Substitutions in a minibinder directed at a putative DNA-binding protein from Pseudonocardia

The target was a putative DNA-binding protein from Pseudonocardia, and the sequence used may represent one domain of it. The site comprised two stretches of β-strand, their flanking loops and a nearby arginine-bearing helix. All structures and effects on binding described here were predicted by computation, and none was measured.

Target sequence: MPDAQPSSSPDSLPLSGELLRALREQTGLSQNQARKAAGVGQSSLSRTEAGESRPTPRLVRAVLQVYAQHGVDSLTPERIDELVEQAQALEVERVDARVVLQSGSAHRFQWRIHEAERVARLVRSYHPSVIIGPLQTRSYAGAVFTPDAQLDEQDAAQSVDARMERAQLLADPSRSWQMVQNEQALRWLVGSYRQQAEQLESIAGIATQPNVSFRVLALDTVAPRPAPVSGFHLYDDTQALVGTESGSTLIQDPDYIAMYAQLHAELSELALSEGESLELVRHLADDYRERS

Starting minibinder, 87 residues: GERMKVTIEMEDPDGNPIIMQEIELSEDSEIAKKIRELLRKEYNGEKSRLEVAIEILEFLIERVEDEEIREILEYMLKMAKEIFEAQ

Predicted starting complex, target first:
């Protein structure tokens, strides 16, 4: 076989936002068309091409596979692998790690959550077992954070106040909320019958807002595999908050965000319509009100 | 009981979190004591922030019972070790 000379052509250029843009332009796809075909978030491709965000390995592979299918012959599997490896190296070079200990309530983590919520224009949420935080009334939130052996009364009250501050963001009509709520959470009594009725009545009101999509995942729905056991929130396509009973995780890694976005979409497809969901909530609210 | 939160953060050079994991601990637990010991080595300049984070991650992975948390810690450890070995 003849020896190949190293190429100085554009086909050998290192990964950059400008290279990704040039390759997309060779396909004739707009950014919106490319991101839809690749399953990439609305703003992620735009920021990456502009150099405002780091090209991640997942984004690079996803878009380059699309571009190869749309006639960019230079994007052999080997070339795609090479560019993905360069994205991986960029992640390693730009990461730092630190550990912080805080007594009592974790103020640092709560402020990061608050900032993510404050800047987000779309919040997608799911919770299997408790009512999604921004939907919680003060009385319901109080029942969830009622002091036990691991929380004192002051920390519980502060946690309730923090949840109430997040709930105020629902009043901003410029923000969109897409919520999928397991039916179990609507039925599980975490406080009194009166408190539960008030909570469900509040959801029924919020669910009529044009900026809120509230959908219930019915009890008899077959769960996706693997079954989601933790609640989560997606703030735009930039951050995910995942809760477990042992702790919470705030993630900006695009691969994790894409995974939770896909899960949220699957749960939404399985959920009752918004109308059916509202009808169920009103029915449950009336039932608890009569028992109170 | 007195409760503590340990937060492990992986950040980009601009200080934005790539991933943050919060774990609740009892203030008097052996885990909390060990983490304080390791953090003192960072404060005293005996070990870098990255070296201490790696040691804390290795310690926690062996003791955390929540599998979802362990998977996140393992992901963070892999990333931290790759950074350390690239220096």
């Amino acid at each position: 076989m003849p020896d190949a000379q190293p190429s100085s052509s554009p086909d050998s250029l290192p990964l950059s936002g400008e290279l990704l843009r040039a390759l997309r332009e060779q396909t004739g796809l707009s950014q919106n068309q490319a991101r839809k075909a690749a399953g990439v978030g609305q703003s992620s491709l735009s920021r990456t091409e502009a150099g405002e965000s780091r090209p991640t390995p997942r984004l690079v592979r996803a878009v380059l596979q699309v571009y190869a299918q749309h006639g960019v012959d230079s994007l052999t599997p080997e070339r795609i692998d090479e560019l993905v490896e360069q994205a991986q190296a960029l992640e390693v070079e730009r990461v730092d790690a630190r550990v912080v200990l805080q007594s009592g309530s974790a103020h640092r983590f709560q402020w990061r959550i608050h900032e993510a919520e404050r800047v987000a224009r779309l919040v997608r949420s799911y919770h299997p077992s408790v009512i999604i935080g921004p939907l919680q009334t003060r009385s319901y939130a109080g029942a969830v954070f009622t002091p036990d052996a691991q929380l004192d009364e002051q920390d519980a009250a502060q946690s309730v106040d923090a949840r109430m501050e997040r709930a105020q963001l629902l009043a901003d009509p410029s923000r969109s909320w897409q919520m999928v709520q397991n039916e179990q959470a609507l039925r599980w009594l975490v406080g009194s019958y009166r408190q539960q009725a008030e909570q469900l009545e509040s959801i029924a009101g919020i669910a009529t807002q044009p900026n809120v999509s509230f959908r219930v995942l019915a009890l008899d729905t077959v769960a996706p595999r693997p079954a989601p056991v933790s609640g989560f929130h997606l703030y735009d396509d930039t951050q995910a908050l995942v809760g477990t009973e042992s702790g919470s995780t705030l993630i900006q890694d695009p691969d994790y965000i894409a995974m939770y976005a896909q899960l949220h979409a699957e749960l939404s497809e399985l959920a009752l319509s918004e109308g059916e969901s509202l009808e169920l909530v009103r029915h449950l609210a009336d039932d608890y009100r009569e028992r109170s | 009981g007195e409760r503590m939160k340990v937060t492990i953060e992986m950040e980009d050079p601009d200080g934005n979190p790539i991933i943050m994991q919060e774990i609740e601990l009892s203030e008097d637990s052996e885990i909390a004591k060990k983490i304080r010991e390791l953090l003192r080595k960072e404060y005293n300049g005996e070990k870098s922030r990255l070296e201490v984070a790696i040691e804390i991650l290795e310690f926690l992975i062996e003791r955390v019972e929540d599998e979802e948390i362990r998977e996140i810690l393992e992901y963070m450890l892999k990333m931290a070790k790759e950074i350390f070995e690239a220096q």

In the starting model, binder strand 1 formed backbone hydrogen bonds along target residues D96 to Q102, and strand 2 did so along S248 to D253. The binder's three helices added side-chain contacts. Each trial was made on, and compared with, the best design so far, termed the template. Substitutions always refer to the binder.

Trial 1 combined K5Y in strand 1 with M20E and E22V in strand 2, and was predicted to leave the interaction with the target about the same. Y5 lay against target G104 and S105, E20 traded methionine's packing for a salt bridge to target R112, and V22 still touched target F109. All three positions kept their backbone hydrogen bonds, and the template was retained.

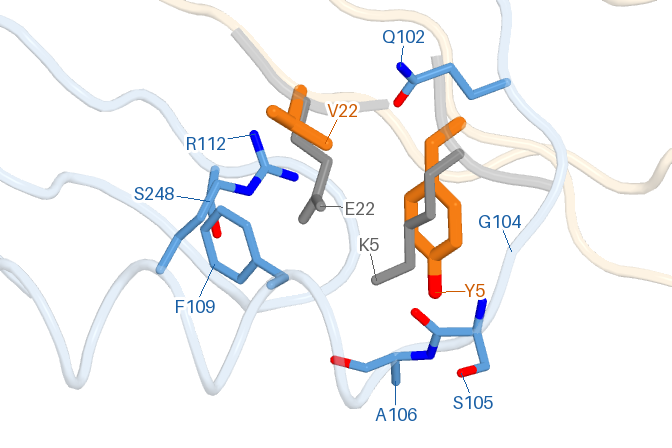
K5Y and E22V near target G104, S105 and F109, with old side chains in gray, new ones in orange and target residues in blue. Throughout, dashed lines are the polar contacts of just the one model drawn; the text follows the consensus of the predictions, so the two can differ.

For K5Y with E11Y, both in strand 1 (trial 2), the computed effect on binding was highly favorable. Y5 again rested on target G104 and S105, whereas lysine had touched A106. Position 11 gave up salt bridges to target R98 and R108, but the tyrosine packed against V95 and D96 and hydrogen-bonded to R108. Tyrosine may suit these sites by offering a broad ring while keeping a polar tip. Neither substitution was tested alone, and both entered the template.

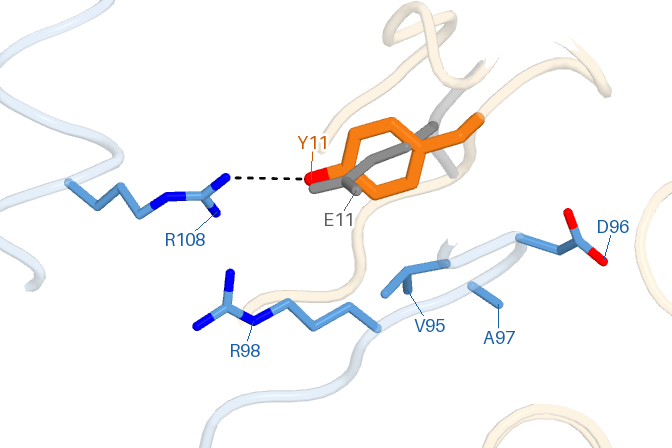
E11Y beside target V95, D96, R98 and R108, with the old binder superposed on the new pose.

Where I8L, Q21R and A32I were made (trial 3), predicted affinity fell steeply. In strand 1, L8 largely lost isoleucine's contact with target V99. In strand 2, R21 hydrogen-bonded to target S246 and T249 but no longer to the S248 backbone, and binder E24 lost its backbone bond to S246. Position 32 in helix 1 only grazed target L101 before and after. A poorer fit of either strand could have contributed, and the set was discarded.

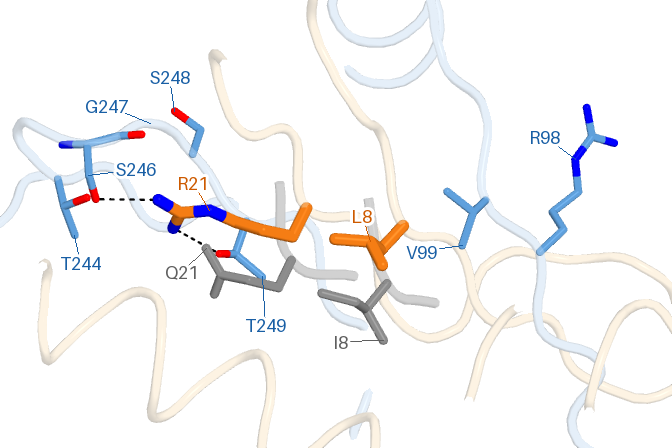
Q21R and I8L with target V99, S246, S248 and T249.

Trial 4 tested M20E alone, which was predicted to leave the interaction essentially unchanged. Methionine had rested against target F109, R112 and L250, whereas glutamate formed a salt bridge with R112. The charge pair apparently made up for the lost packing and no more, so the template kept M20.

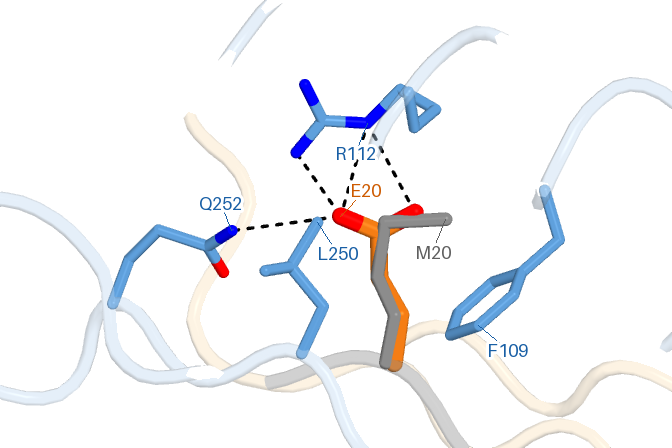
M20E among target F109, R112 and L250, with the two binders superposed.

The modelled effect of I8M (trial 5) was unfavorable for binding. Like leucine, methionine made only marginal contact with target V99. Hydrophobicity alone therefore seemed insufficient, and the β-branched isoleucine, which generally suits strands, probably fitted better. I8 was kept.

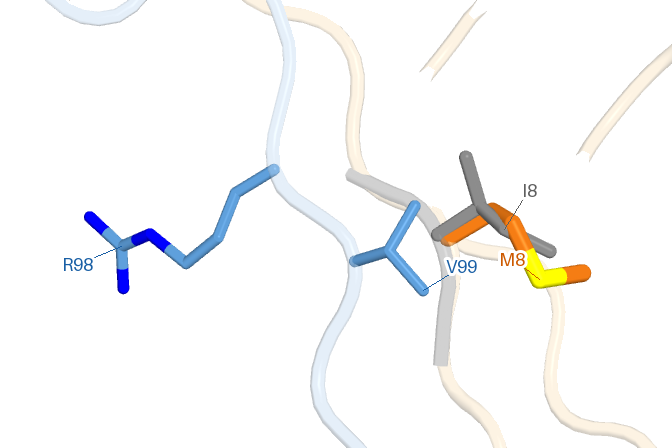
I8M opposite target R98 and V99, with the two binders superposed.

With Q21N (trial 6), predicted affinity was preserved. The shorter amide still hydrogen-bonded to target T249, although it lost the packing there and the bond to the S248 backbone. Those contacts appeared dispensable, but with no gain the template stayed as it was.

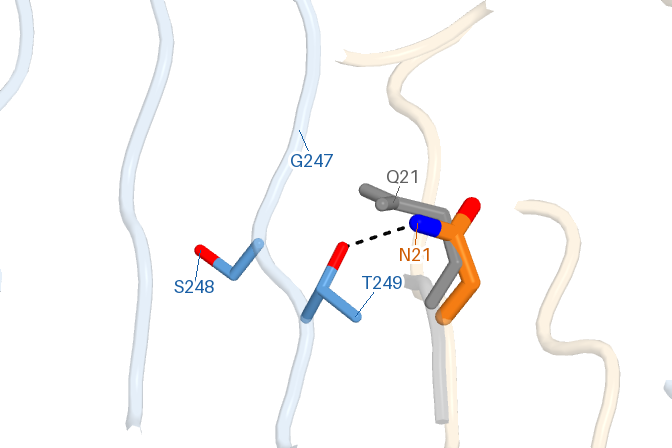
Q21N alongside target G247, S248 and T249.

Trial 7 paired E9F with E22V and was predicted to weaken the interaction greatly. In strand 1, E9 had lain against target R98 and formed a salt bridge with R108; F9 lost both contacts and touched V100 instead. V22 kept its contacts with target F109 and S248, as in trial 1. Removing an acid from between arginines was thus the likelier cause, and neither substitution was adopted.

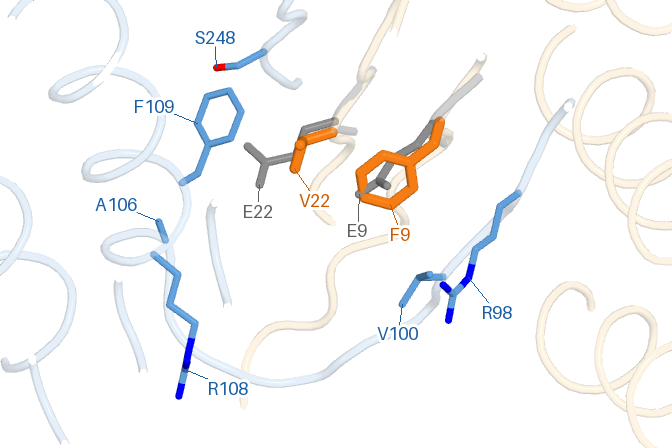
E22V and E9F with target R98, V100, R108 and F109.

For R49P in helix 2 (trial 8), the computed effect was favorable for binding. Arginine had packed against target V95 and A97, while proline scarcely reached A97, so the contacts did not explain the gain. Removing a positive charge near target R98, or stiffening the local backbone, may have helped. P49 joined the template.

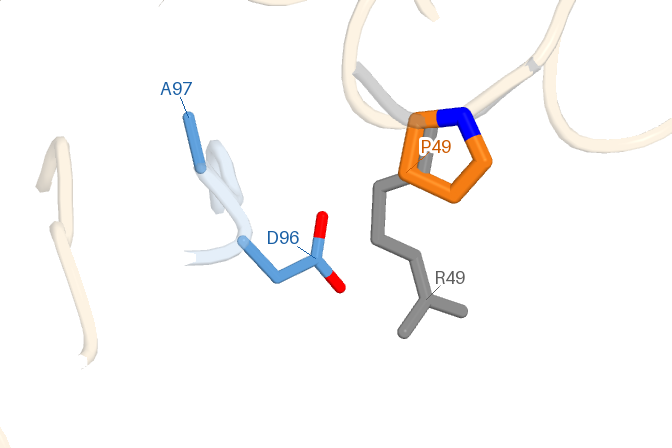
R49P near target D96 and A97, with the two binders superposed.

Where E68A was made in helix 3 (trial 9), expected affinity declined. Glutamate had hydrogen-bonded to target S230, and alanine had no persistent contact with the target. No other contact changed, suggesting that this polar interaction was useful. E68 remained.

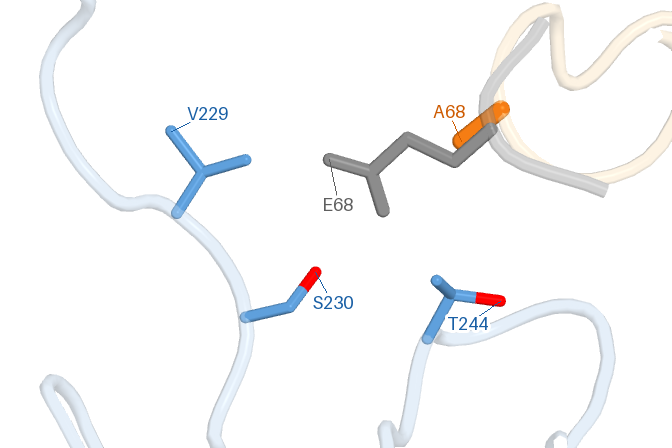
E68A with target V229, S230 and T244.

Trial 10 introduced I23E in strand 2, which was predicted to weaken the interaction severely. Neither side chain made much contact with the target. However, binder Q21 lost its bond to the target S248 backbone and its packing on T249, and binder E24 lost its backbone bond to target S246. Isoleucine may support the strand from within the binder, a role poorly served by a charge, and it was retained.

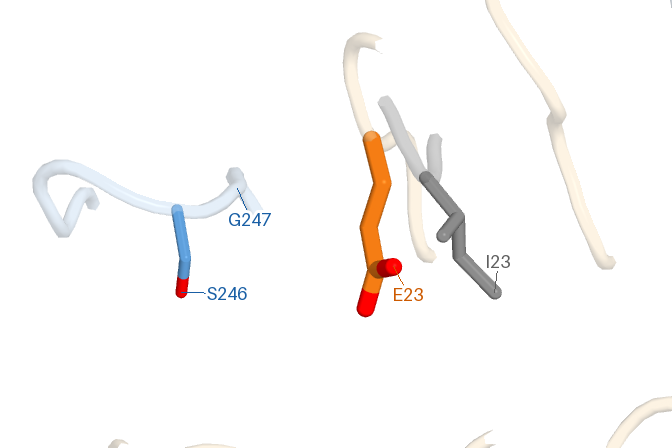
I23E next to target S246 and G247.

The modelled effect of P17M, in the loop between the strands (trial 11), was neutral for binding. Proline had touched target Q252, and methionine also reached R112 and L250. Binder M20 meanwhile lost its packing against L250, so one contact may simply have displaced another. The substitution was not carried forward.

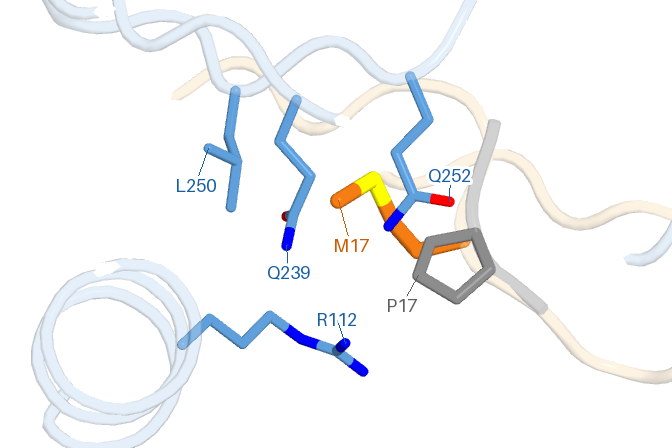
P17M with target R112, L250 and Q252.

With E22D (trial 12), computed affinity held about level. Aspartate kept the hydrogen bond to target H107, the packing against F109 and the backbone pairing with S248, suggesting that the extra length of glutamate was unnecessary. Elsewhere, binder Y43 gained contact with target G51, E52 and S53, while binder I72 left target Y256. The template was unchanged.

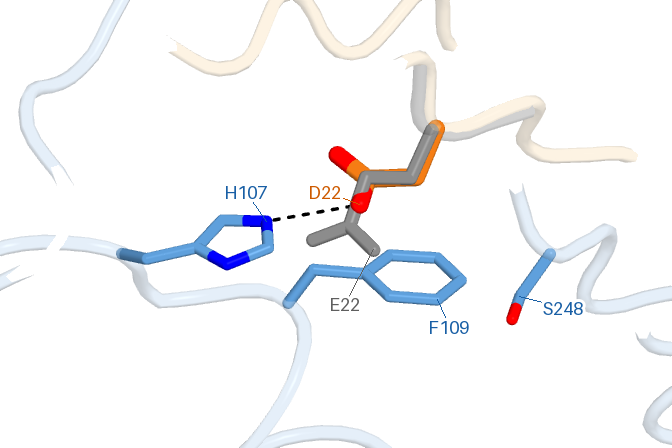
E22D beside target H107, F109 and S248, with the two binders superposed.

Trial 13 combined E9Y with I83L and was predicted to weaken the interaction sharply. Like phenylalanine, Y9 touched target V100 and forfeited the salt bridge to R108. In helix 3, L83 reached target D96, where isoleucine had made no lasting contact. The parallel with trial 7 again pointed to position 9, and the pair was dropped.

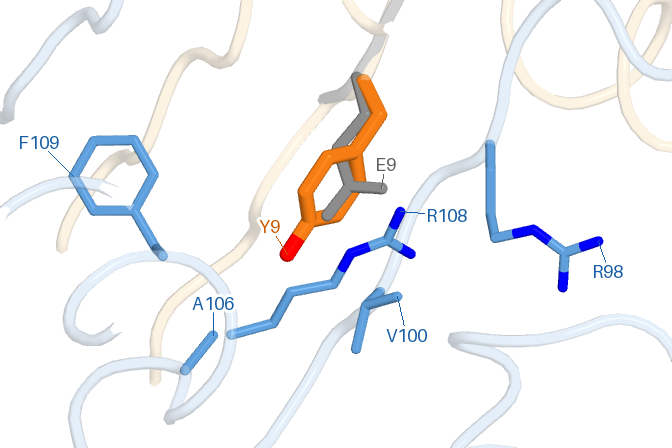
E9Y among target R98, V100 and R108, with the two binders superposed.

For Q21L with D66E (trial 14), the computed effect on binding was neutral. L21 lost the hydrogen bonds to target S248 and T249. In the loop before helix 3, E66 kept the bond to target T244 and added bonds to S246. The changes may have offset each other or each mattered little, and neither was kept.

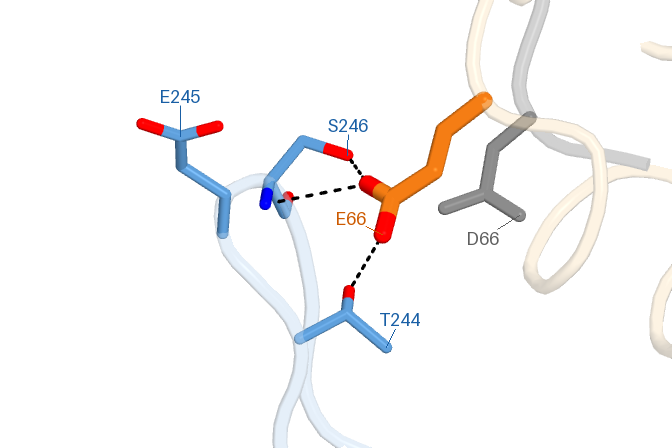
D66E with target T244, E245 and S246.

Where E9F, Q21N and E24K were made (trial 15), predicted affinity decreased. F9 again lacked the salt bridge to target R108, and N21 only brushed target S248 and T249. In strand 2, K24 kept the backbone bond to target S246 and added packing there. The template was retained. Every aromatic replacement of E9 had accompanied a predicted loss, although none was made in isolation.

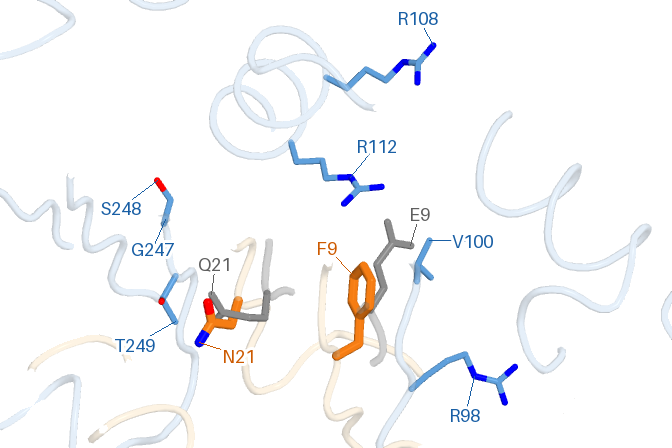
E9F and Q21N with target R98, R108, S248 and T249.

Trial 16 brought together M20E, E24K and I83K, and was predicted to strengthen the interaction. E20 formed its salt bridge to target R112, this time keeping the packing against F109 and L250 and adding a hydrogen bond to Q252. K24 gained packing against target S246, and K83 formed a new salt bridge with target D96. Because M20E alone had been neutral on an earlier template, the lysines plausibly contributed, but the shares could not be separated. All three were adopted.

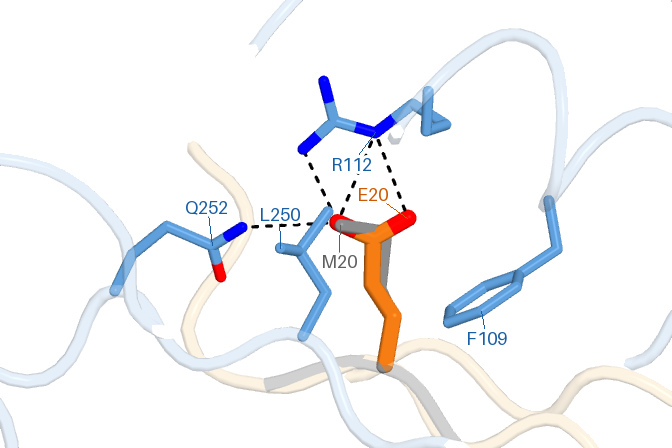
M20E with target F109, R112, L250 and Q252, with the two binders superposed.

The best design overall carried K5Y, E11Y, M20E, E24K, R49P and I83K. It was predicted to bind far better than the starting design, and its interface was modelled with confidence.

Final sequence: GERMYVTIEMYDPDGNPIIEQEIKLSEDSEIAKKIRELLRKEYNGEKSPLEVAIEILEFLIERVEDEEIREILEYMLKMAKEKFEAQ

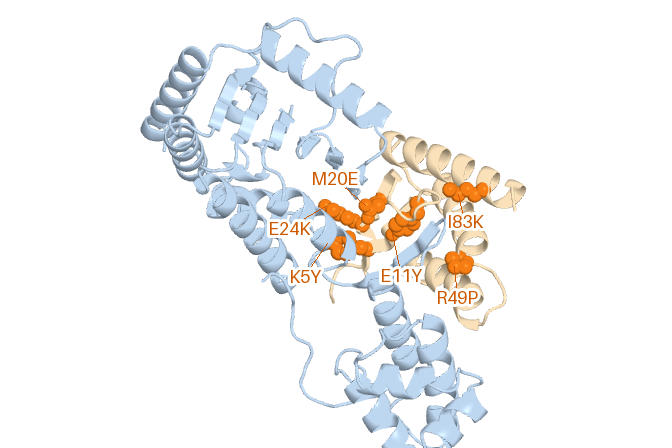
The final complex, with the target in pale blue, the binder in pale orange and side chains that differ from the start as orange spheres.

Taken together, the predictions favored a binder whose two strands paired with the target backbone along D96 to Q102 and S246 to D253. On strand 1, they favored tyrosines at positions 5 and 11 as a pair, isoleucine at 8 against target V99, and glutamate at 9 facing target R98 and R108. On strand 2, they favored isoleucine over glutamate at 23, while 21 tolerated asparagine and 22 aspartate. In the helices, they favored proline at 49 and a glutamate at 68 that reached target S230. Glutamate at 20 opposite target R112 and lysine at 83 opposite target D96 were favored in combination with lysine at 24. The changes to avoid, by the same predictions, were methionine at 8, alanine at 68 and an acid at 23 and, on the evidence of combined substitutions, aromatic residues at 9 and possibly leucine at 8 or arginine at 21.